An arginine on one of the target's strands presents two kinds of chemistry, a positively charged tip and a long hydrocarbon stem. The target is a bacterial spore germination immunoglobulin-like domain-containing protein from Robinsoniella, possibly represented here by a single domain, and the binder is a 66-residue minibinder. All structures, and all judgments of whether a mutation helps, harms or preserves binding, are computed rather than measured.

Target sequence: MIRIRQAWKNKLLLAASAMCMLAGGFYTGLGIYTAWYPSELPLVRDNTARERENDRKEEQNSLLADAMQYINIESVIYFQNPDDKGTIRLANDSRNRFCIKGSILSDRDGSVLYESDGIDPGFYIDSVYLNTKLEPGVYPCTVLIQFYQTEDDRYIGETARKAVVIIER

Starting binder: DEEEELEEYEELAERLTEEAEEEGVESISDEDFARLAELSRRFGKFPLLPDKSDGEQHWVIAAPPR

The arginine is target R161. In the starting model, the binder's strand pairs with the target strand around Q69 and I71, a binder loop runs along target E158 and T159, and the binder's second helix rests on target A67, M68 and I156. Each variant is built from and compared with the baseline, the best design so far. Mutations always refer to the binder.

## Variant 1: A34T+F46P

Binder A34, in the second helix, has no steady target contact. Loop residue F46 rests on target F147, I156 and G157, and its backbone hydrogen-bonds to E158 and T159.

The A34T+F46P variant is predicted to bind the target far worse and is discarded. No reliable binding arrangement emerges. Proline lacks both an aromatic ring and a backbone NH, so it could disrupt packing and hydrogen bonding together, though A34T may contribute.

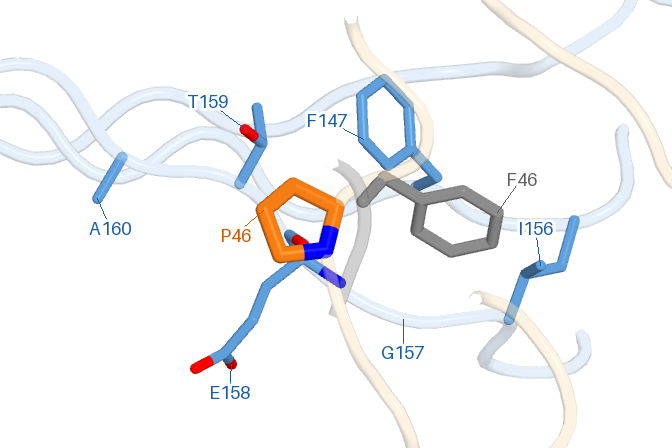
F46P, overlaid on the baseline pose near target F147, I156 and E158, with the old side chain gray, the new one orange and target residues blue. These views use one predicted model apiece and draw its polar contacts as dashes; only those that persist from model to model count as bonds in the text.

## Variant 2: Q57D+W59F

Binder Q57, just before the strand, makes no lasting contact. Strand residue W59 lies against target R161 and pairs its backbone with I71.

In the Q57D+W59F variant, predicted recognition of the target is improved, and this becomes the baseline. D57 forms a salt bridge with target R161, pairs its backbone with I73 and touches E74 despite their like charges. F59 preserves the tryptophan's contacts, while binder H58 and R66 gain packing on target N72 and R97. Engaging both the arginine's charge and its stem is a plausible advantage, but neither mutation can be credited alone.

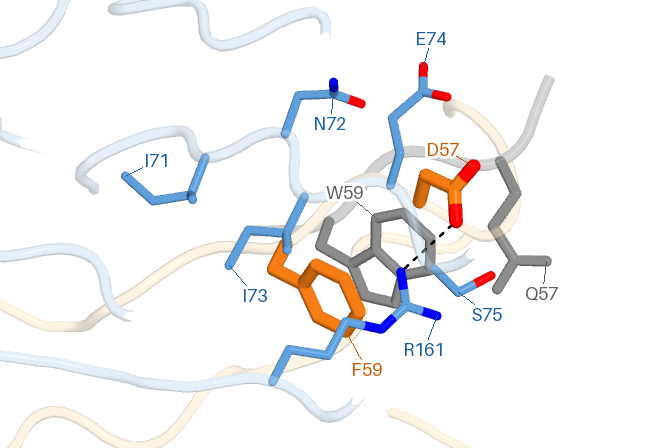
Q57D+W59F beside target I71, I73, E74 and R161.

## Variant 3: F33L+F59Y

Binder F33, in the second helix, covers target L64, A67 and M68. F59 rests on target R161.

Predicted affinity following F33L+F59Y turns out lower, so the baseline stands. Y59 keeps the phenylalanine's contacts and adds a hydrogen bond to R161, but L33 reaches only M68. The binder shifts, and its R66 leaves target R97. Thinner coverage of the hydrophobic patch may outweigh the new bond, although the tyrosine could itself be unfavorable.

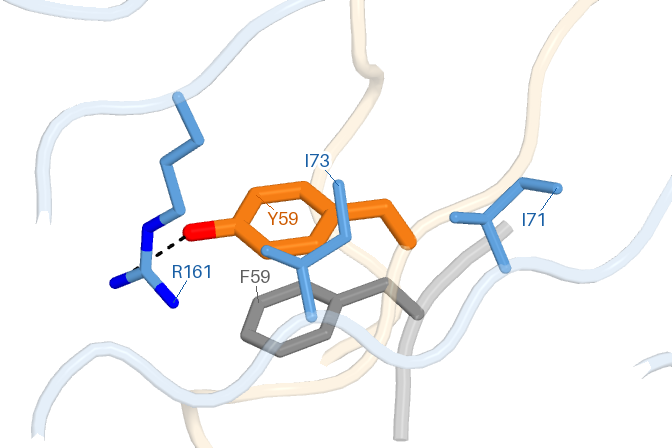
F59Y near target I71, I73 and R161.

## Variant 4: P47L+F59I

Binder P47 is a loop residue that only grazes target T159. F59 supplies the flat ring against target R161.

From what the model says, P47L+F59I likely diminishes binding greatly, and it is dropped. The binder finds no dependable position. Removing proline may loosen the loop, and branched isoleucine may fit the arginine less well than a ring does, but the effects cannot be separated.

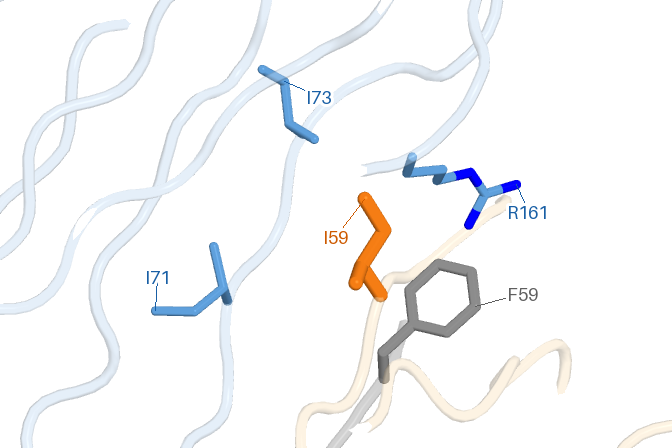
F59I near target I71, I73 and R161.

## Variant 5: I61V+A62P

Binder I61, in the strand, pairs its backbone with target Q69 and packs against Q69 and F147. Its neighbor A62 just brushes target A67.

As far as predicted binding goes, I61V+A62P is strongly detrimental and is not kept. V61 retains the backbone bond and the F147 contact, trading packing on Q69 for I71, and P62 still brushes A67. Binder H58 gains a hydrogen bond to target N72, while binder R41 leaves target I156. These modest changes do not explain so large a drop, though proline's restricted backbone could strain the strand.

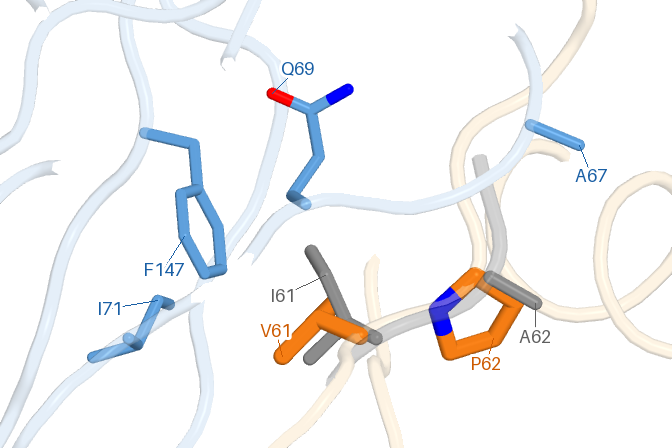
I61V+A62P beside target A67, Q69, I71 and F147.

## Variant 6: D57Y+F59R

Binder D57 and F59 both engage target R161, one through a salt bridge and the other through packing.

The D57Y+F59R variant shows sharply reduced binding in the prediction and is set aside. The model cannot place it with confidence. Together, the mutations remove a negative charge and add a positive one beside R161, plausibly turning attraction into repulsion.

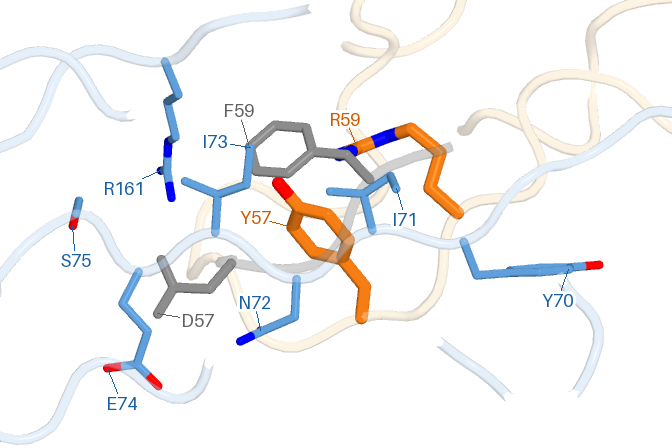
D57Y+F59R, overlaid on the baseline pose near target I71, I73, E74 and R161.

## Variant 7: L48I+A62I

Binder L48 reaches from its loop to target I73, T159 and R161. A62 has only a glancing contact with target A67.

The L48I+A62I variant is expected to bind far worse, leaving the baseline in place. No well-defined complex is found. Isoleucine branches closer to the backbone than leucine and is much bulkier than alanine, so either site could suffer from a poor fit.

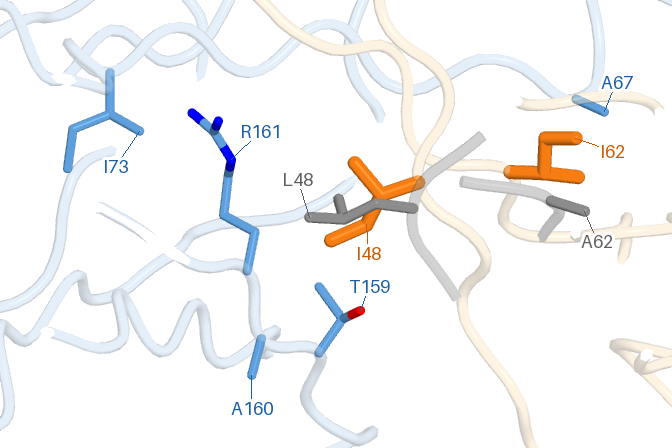
L48I+A62I near target A67, I73, T159 and R161.

## Variant 8: L48K+D57G

Binder L48 and D57 both contact target I73 and R161, with D57 providing the salt bridge.

In the L48K+D57G variant, modelled recognition is far poorer than in the baseline, which is retained. The binder's placement is again uncertain. Lysine would bring positive charge toward R161 just as glycine removes the counter-charge and makes the loop more flexible. Either change could be responsible.

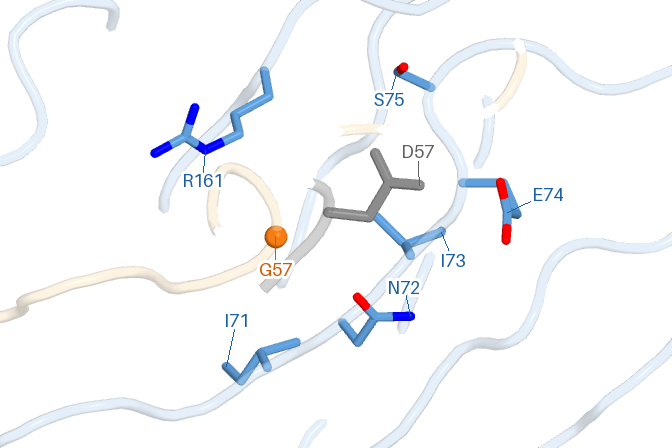
D57G near target I73, E74 and R161.

## Variant 9: V60A

Binder V60, in the strand, sits against target M68 and Y70.

Computed affinity following V60A turns out much lower, and valine stays. A60 still touches both residues and binder H58 gains a hydrogen bond to target N72, but the binder shifts. Alanine buries less hydrophobic surface and favors strand structure less than valine, which probably accounts for the loss. A contact can persist while the fit deteriorates.

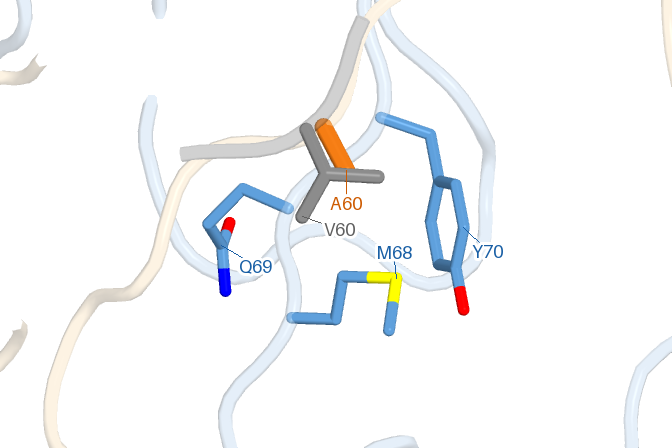
V60A against target M68, Q69 and Y70.

## Variant 10: F59M

Binder F59 pairs its backbone with target I71 and lays its ring on R161.

According to the model, F59M likely diminishes binding, so phenylalanine remains. M59 keeps the backbone bond but no longer packs on R161. The binder moves, and its D57 loses both the backbone bond to target I73 and the contact with E74. This single mutation suggests that a rigid ring steadies the neighboring loop better than a flexible side chain can.

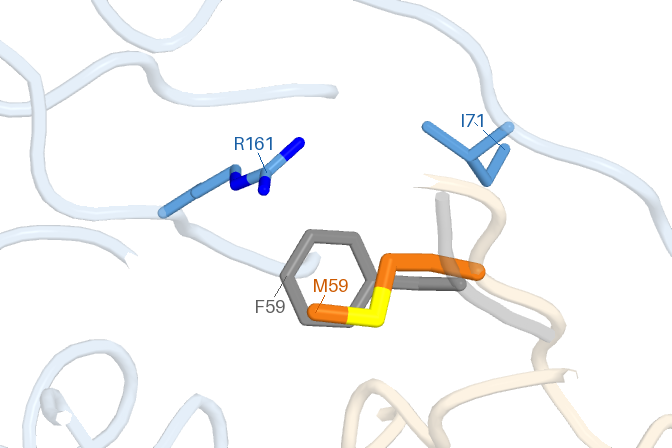
F59M beside target I71 and R161.

## Variant 11: E2A+F46W

Binder E2, in the first helix, has no steady contact with the target. F46 occupies the surface formed by target F147, I156 and G157.

For predicted binding, E2A+F46W is highly detrimental, and the baseline is unchanged. W46 keeps the packing partners and backbone bonds of F46, and A2 makes no contact. Binder A63 gains packing on target Q69, while binder R41 loses target I156. The contacts leave the size of the drop unexplained. The larger ring may crowd the site, but an indirect effect of E2A is not excluded.

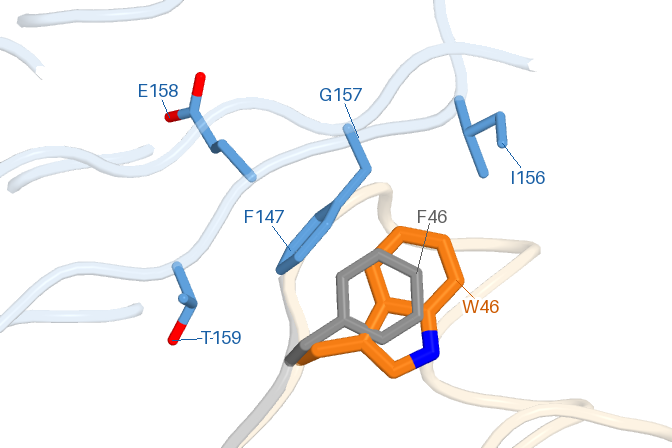
F46W against target F147, I156, G157 and E158.

## Variant 12: E3R+R42S

Binder E3 and R42 lie in the first and second helices, respectively, and neither maintains a target contact.

The E3R+R42S variant shows essentially unchanged binding in the model and is not adopted. The pose shifts, but neither new residue engages the target. Even a charge reversal appears tolerable here, probably because both positions lie outside the interface.

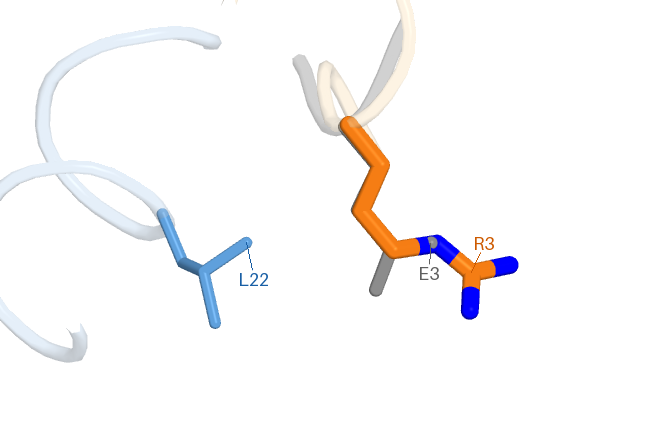
E3R, with target L22 drawn.

## Variant 13: D30E

Binder D30, in the second helix, makes only marginal contact with target L64.

The D30E variant is predicted to bind about as well, and the baseline keeps its aspartate. E30 has no steady target contact. Preserving the charge while giving up so faint a contact apparently matters little.

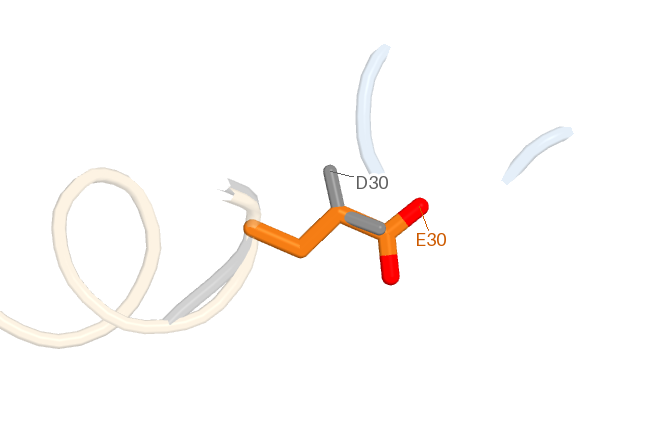
D30E, with no target residue close enough to be drawn.

## Variant 14: E56P+I61V

Binder loop residue E56 hydrogen-bonds through its backbone to target R161. I61 pairs with target Q69 and packs on Q69 and F147.

In the E56P+I61V variant, predicted recognition is improved, making it the new baseline. P56 only skims R161, while V61 keeps the isoleucine's contacts and adds target T159. The binder settles differently: its F46 gains packing on target E158, its A63 a backbone hydrogen bond to Q69, and its P65 a contact with D66. Binder P64 and R66 release target R97.

Proline may stiffen the loop leading into the strand, though its contribution is not isolated. Since V61 is compatible with a gain here, A62P becomes the likelier cause of the loss in variant 5.

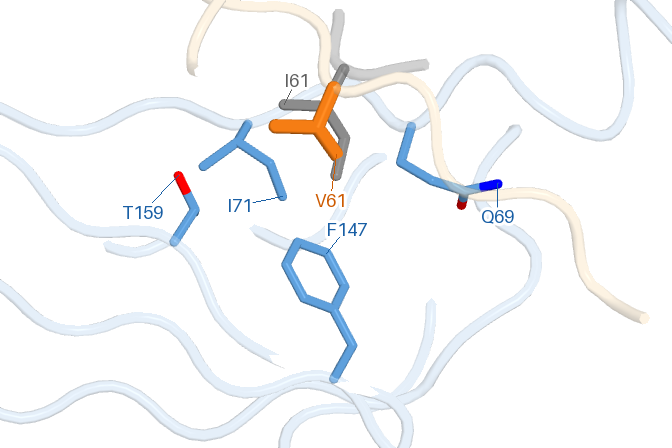
I61V beside target Q69, I71, F147 and T159.

## Variant 15: P65E

Binder P65, in the loop after the strand, packs on target D66 and R97 and makes a backbone hydrogen bond to Q149.

Modelled affinity following P65E turns out lower, so proline is kept. E65 still touches target R97 and forms a salt bridge with it, but sits near the like charge of D66 and loses the Q149 bond. Binder D30 also parts from target L64. Repulsion and lost rigidity probably cost more than the salt bridge returns.

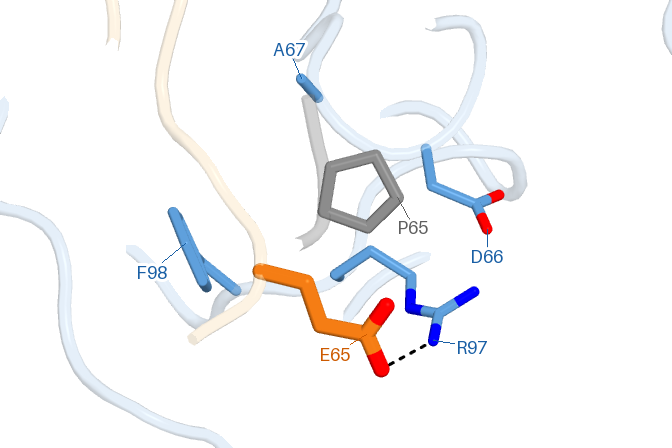
P65E near target D66, R97 and F98.

## Variant 16: A34L

Binder A34, in the second helix, now makes slight contact with target L64.

From what the model says, A34L likely enhances binding, and it is carried forward. L34 packs on target L63 and L64, and binder R41 gains a hydrogen bond to target Q149. Binder D30 and V61 lose packing on target L64 and Q69, respectively. Leucine suits a helix and probably buries hydrophobic surface that alanine is too short to cover.

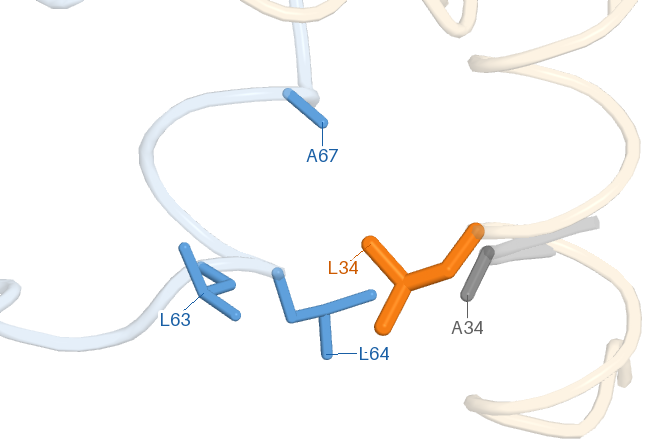
A34L beside target L63, L64 and A67.

## The resulting design

The best design is variant 16, which carries A34L+E56P+Q57D+W59F+I61V. It is predicted to bind far better than the starting binder, with a confidently modelled interface.

Final binder: DEEEELEEYEELAERLTEEAEEEGVESISDEDFLRLAELSRRFGKFPLLPDKSDGPDHFVVAAPPR

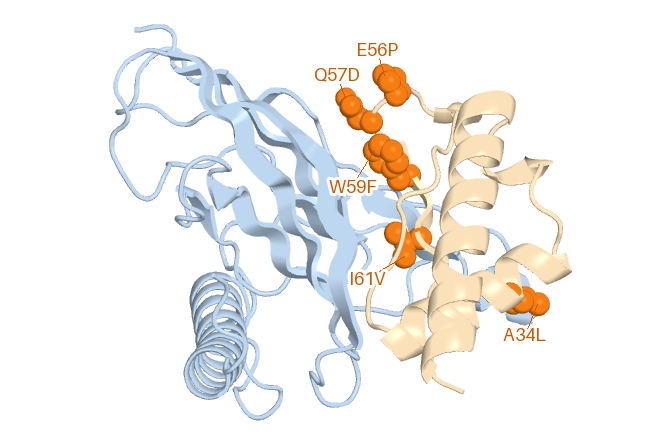
The final complex, with the target pale blue, the binder pale orange and side chains that differ from the start shown as orange spheres.

## What the target asks of a binder

The predictions favor a binder strand whose residues 59 and 61 pair with target I71 and Q69, extended by backbone bonds from 57 to I73 and from 63 to A67. Along this strand, they favor valine over alanine at 60, against target M68 and Y70, and accept valine or isoleucine at 61, against F147. Around target R161, the preferred combination is aspartate at binder 57, an aromatic ring at 59 and leucine at 48, with proline at 56 in the best design.

Hydrophobic side chains flank the strand. Binder F46 covers target F147 and I156 while its backbone bonds to E158, and binder F33 and L34 cover the patch formed by target L63, L64, A67 and M68. Binder P65 fits between the opposite charges of target D66 and R97 better than glutamate does.

The clearest changes to avoid in the binder, each unfavorable on its own in the predictions, are alanine at 60, methionine at 59 and glutamate at 65. Evidence from paired mutations also argues, less directly, against positive charge near target R161, proline or tryptophan at binder 46, proline or isoleucine at 62, and a smaller side chain at 33. Binder positions 3, 30 and 42 tolerate the changes tried, with no predicted gain.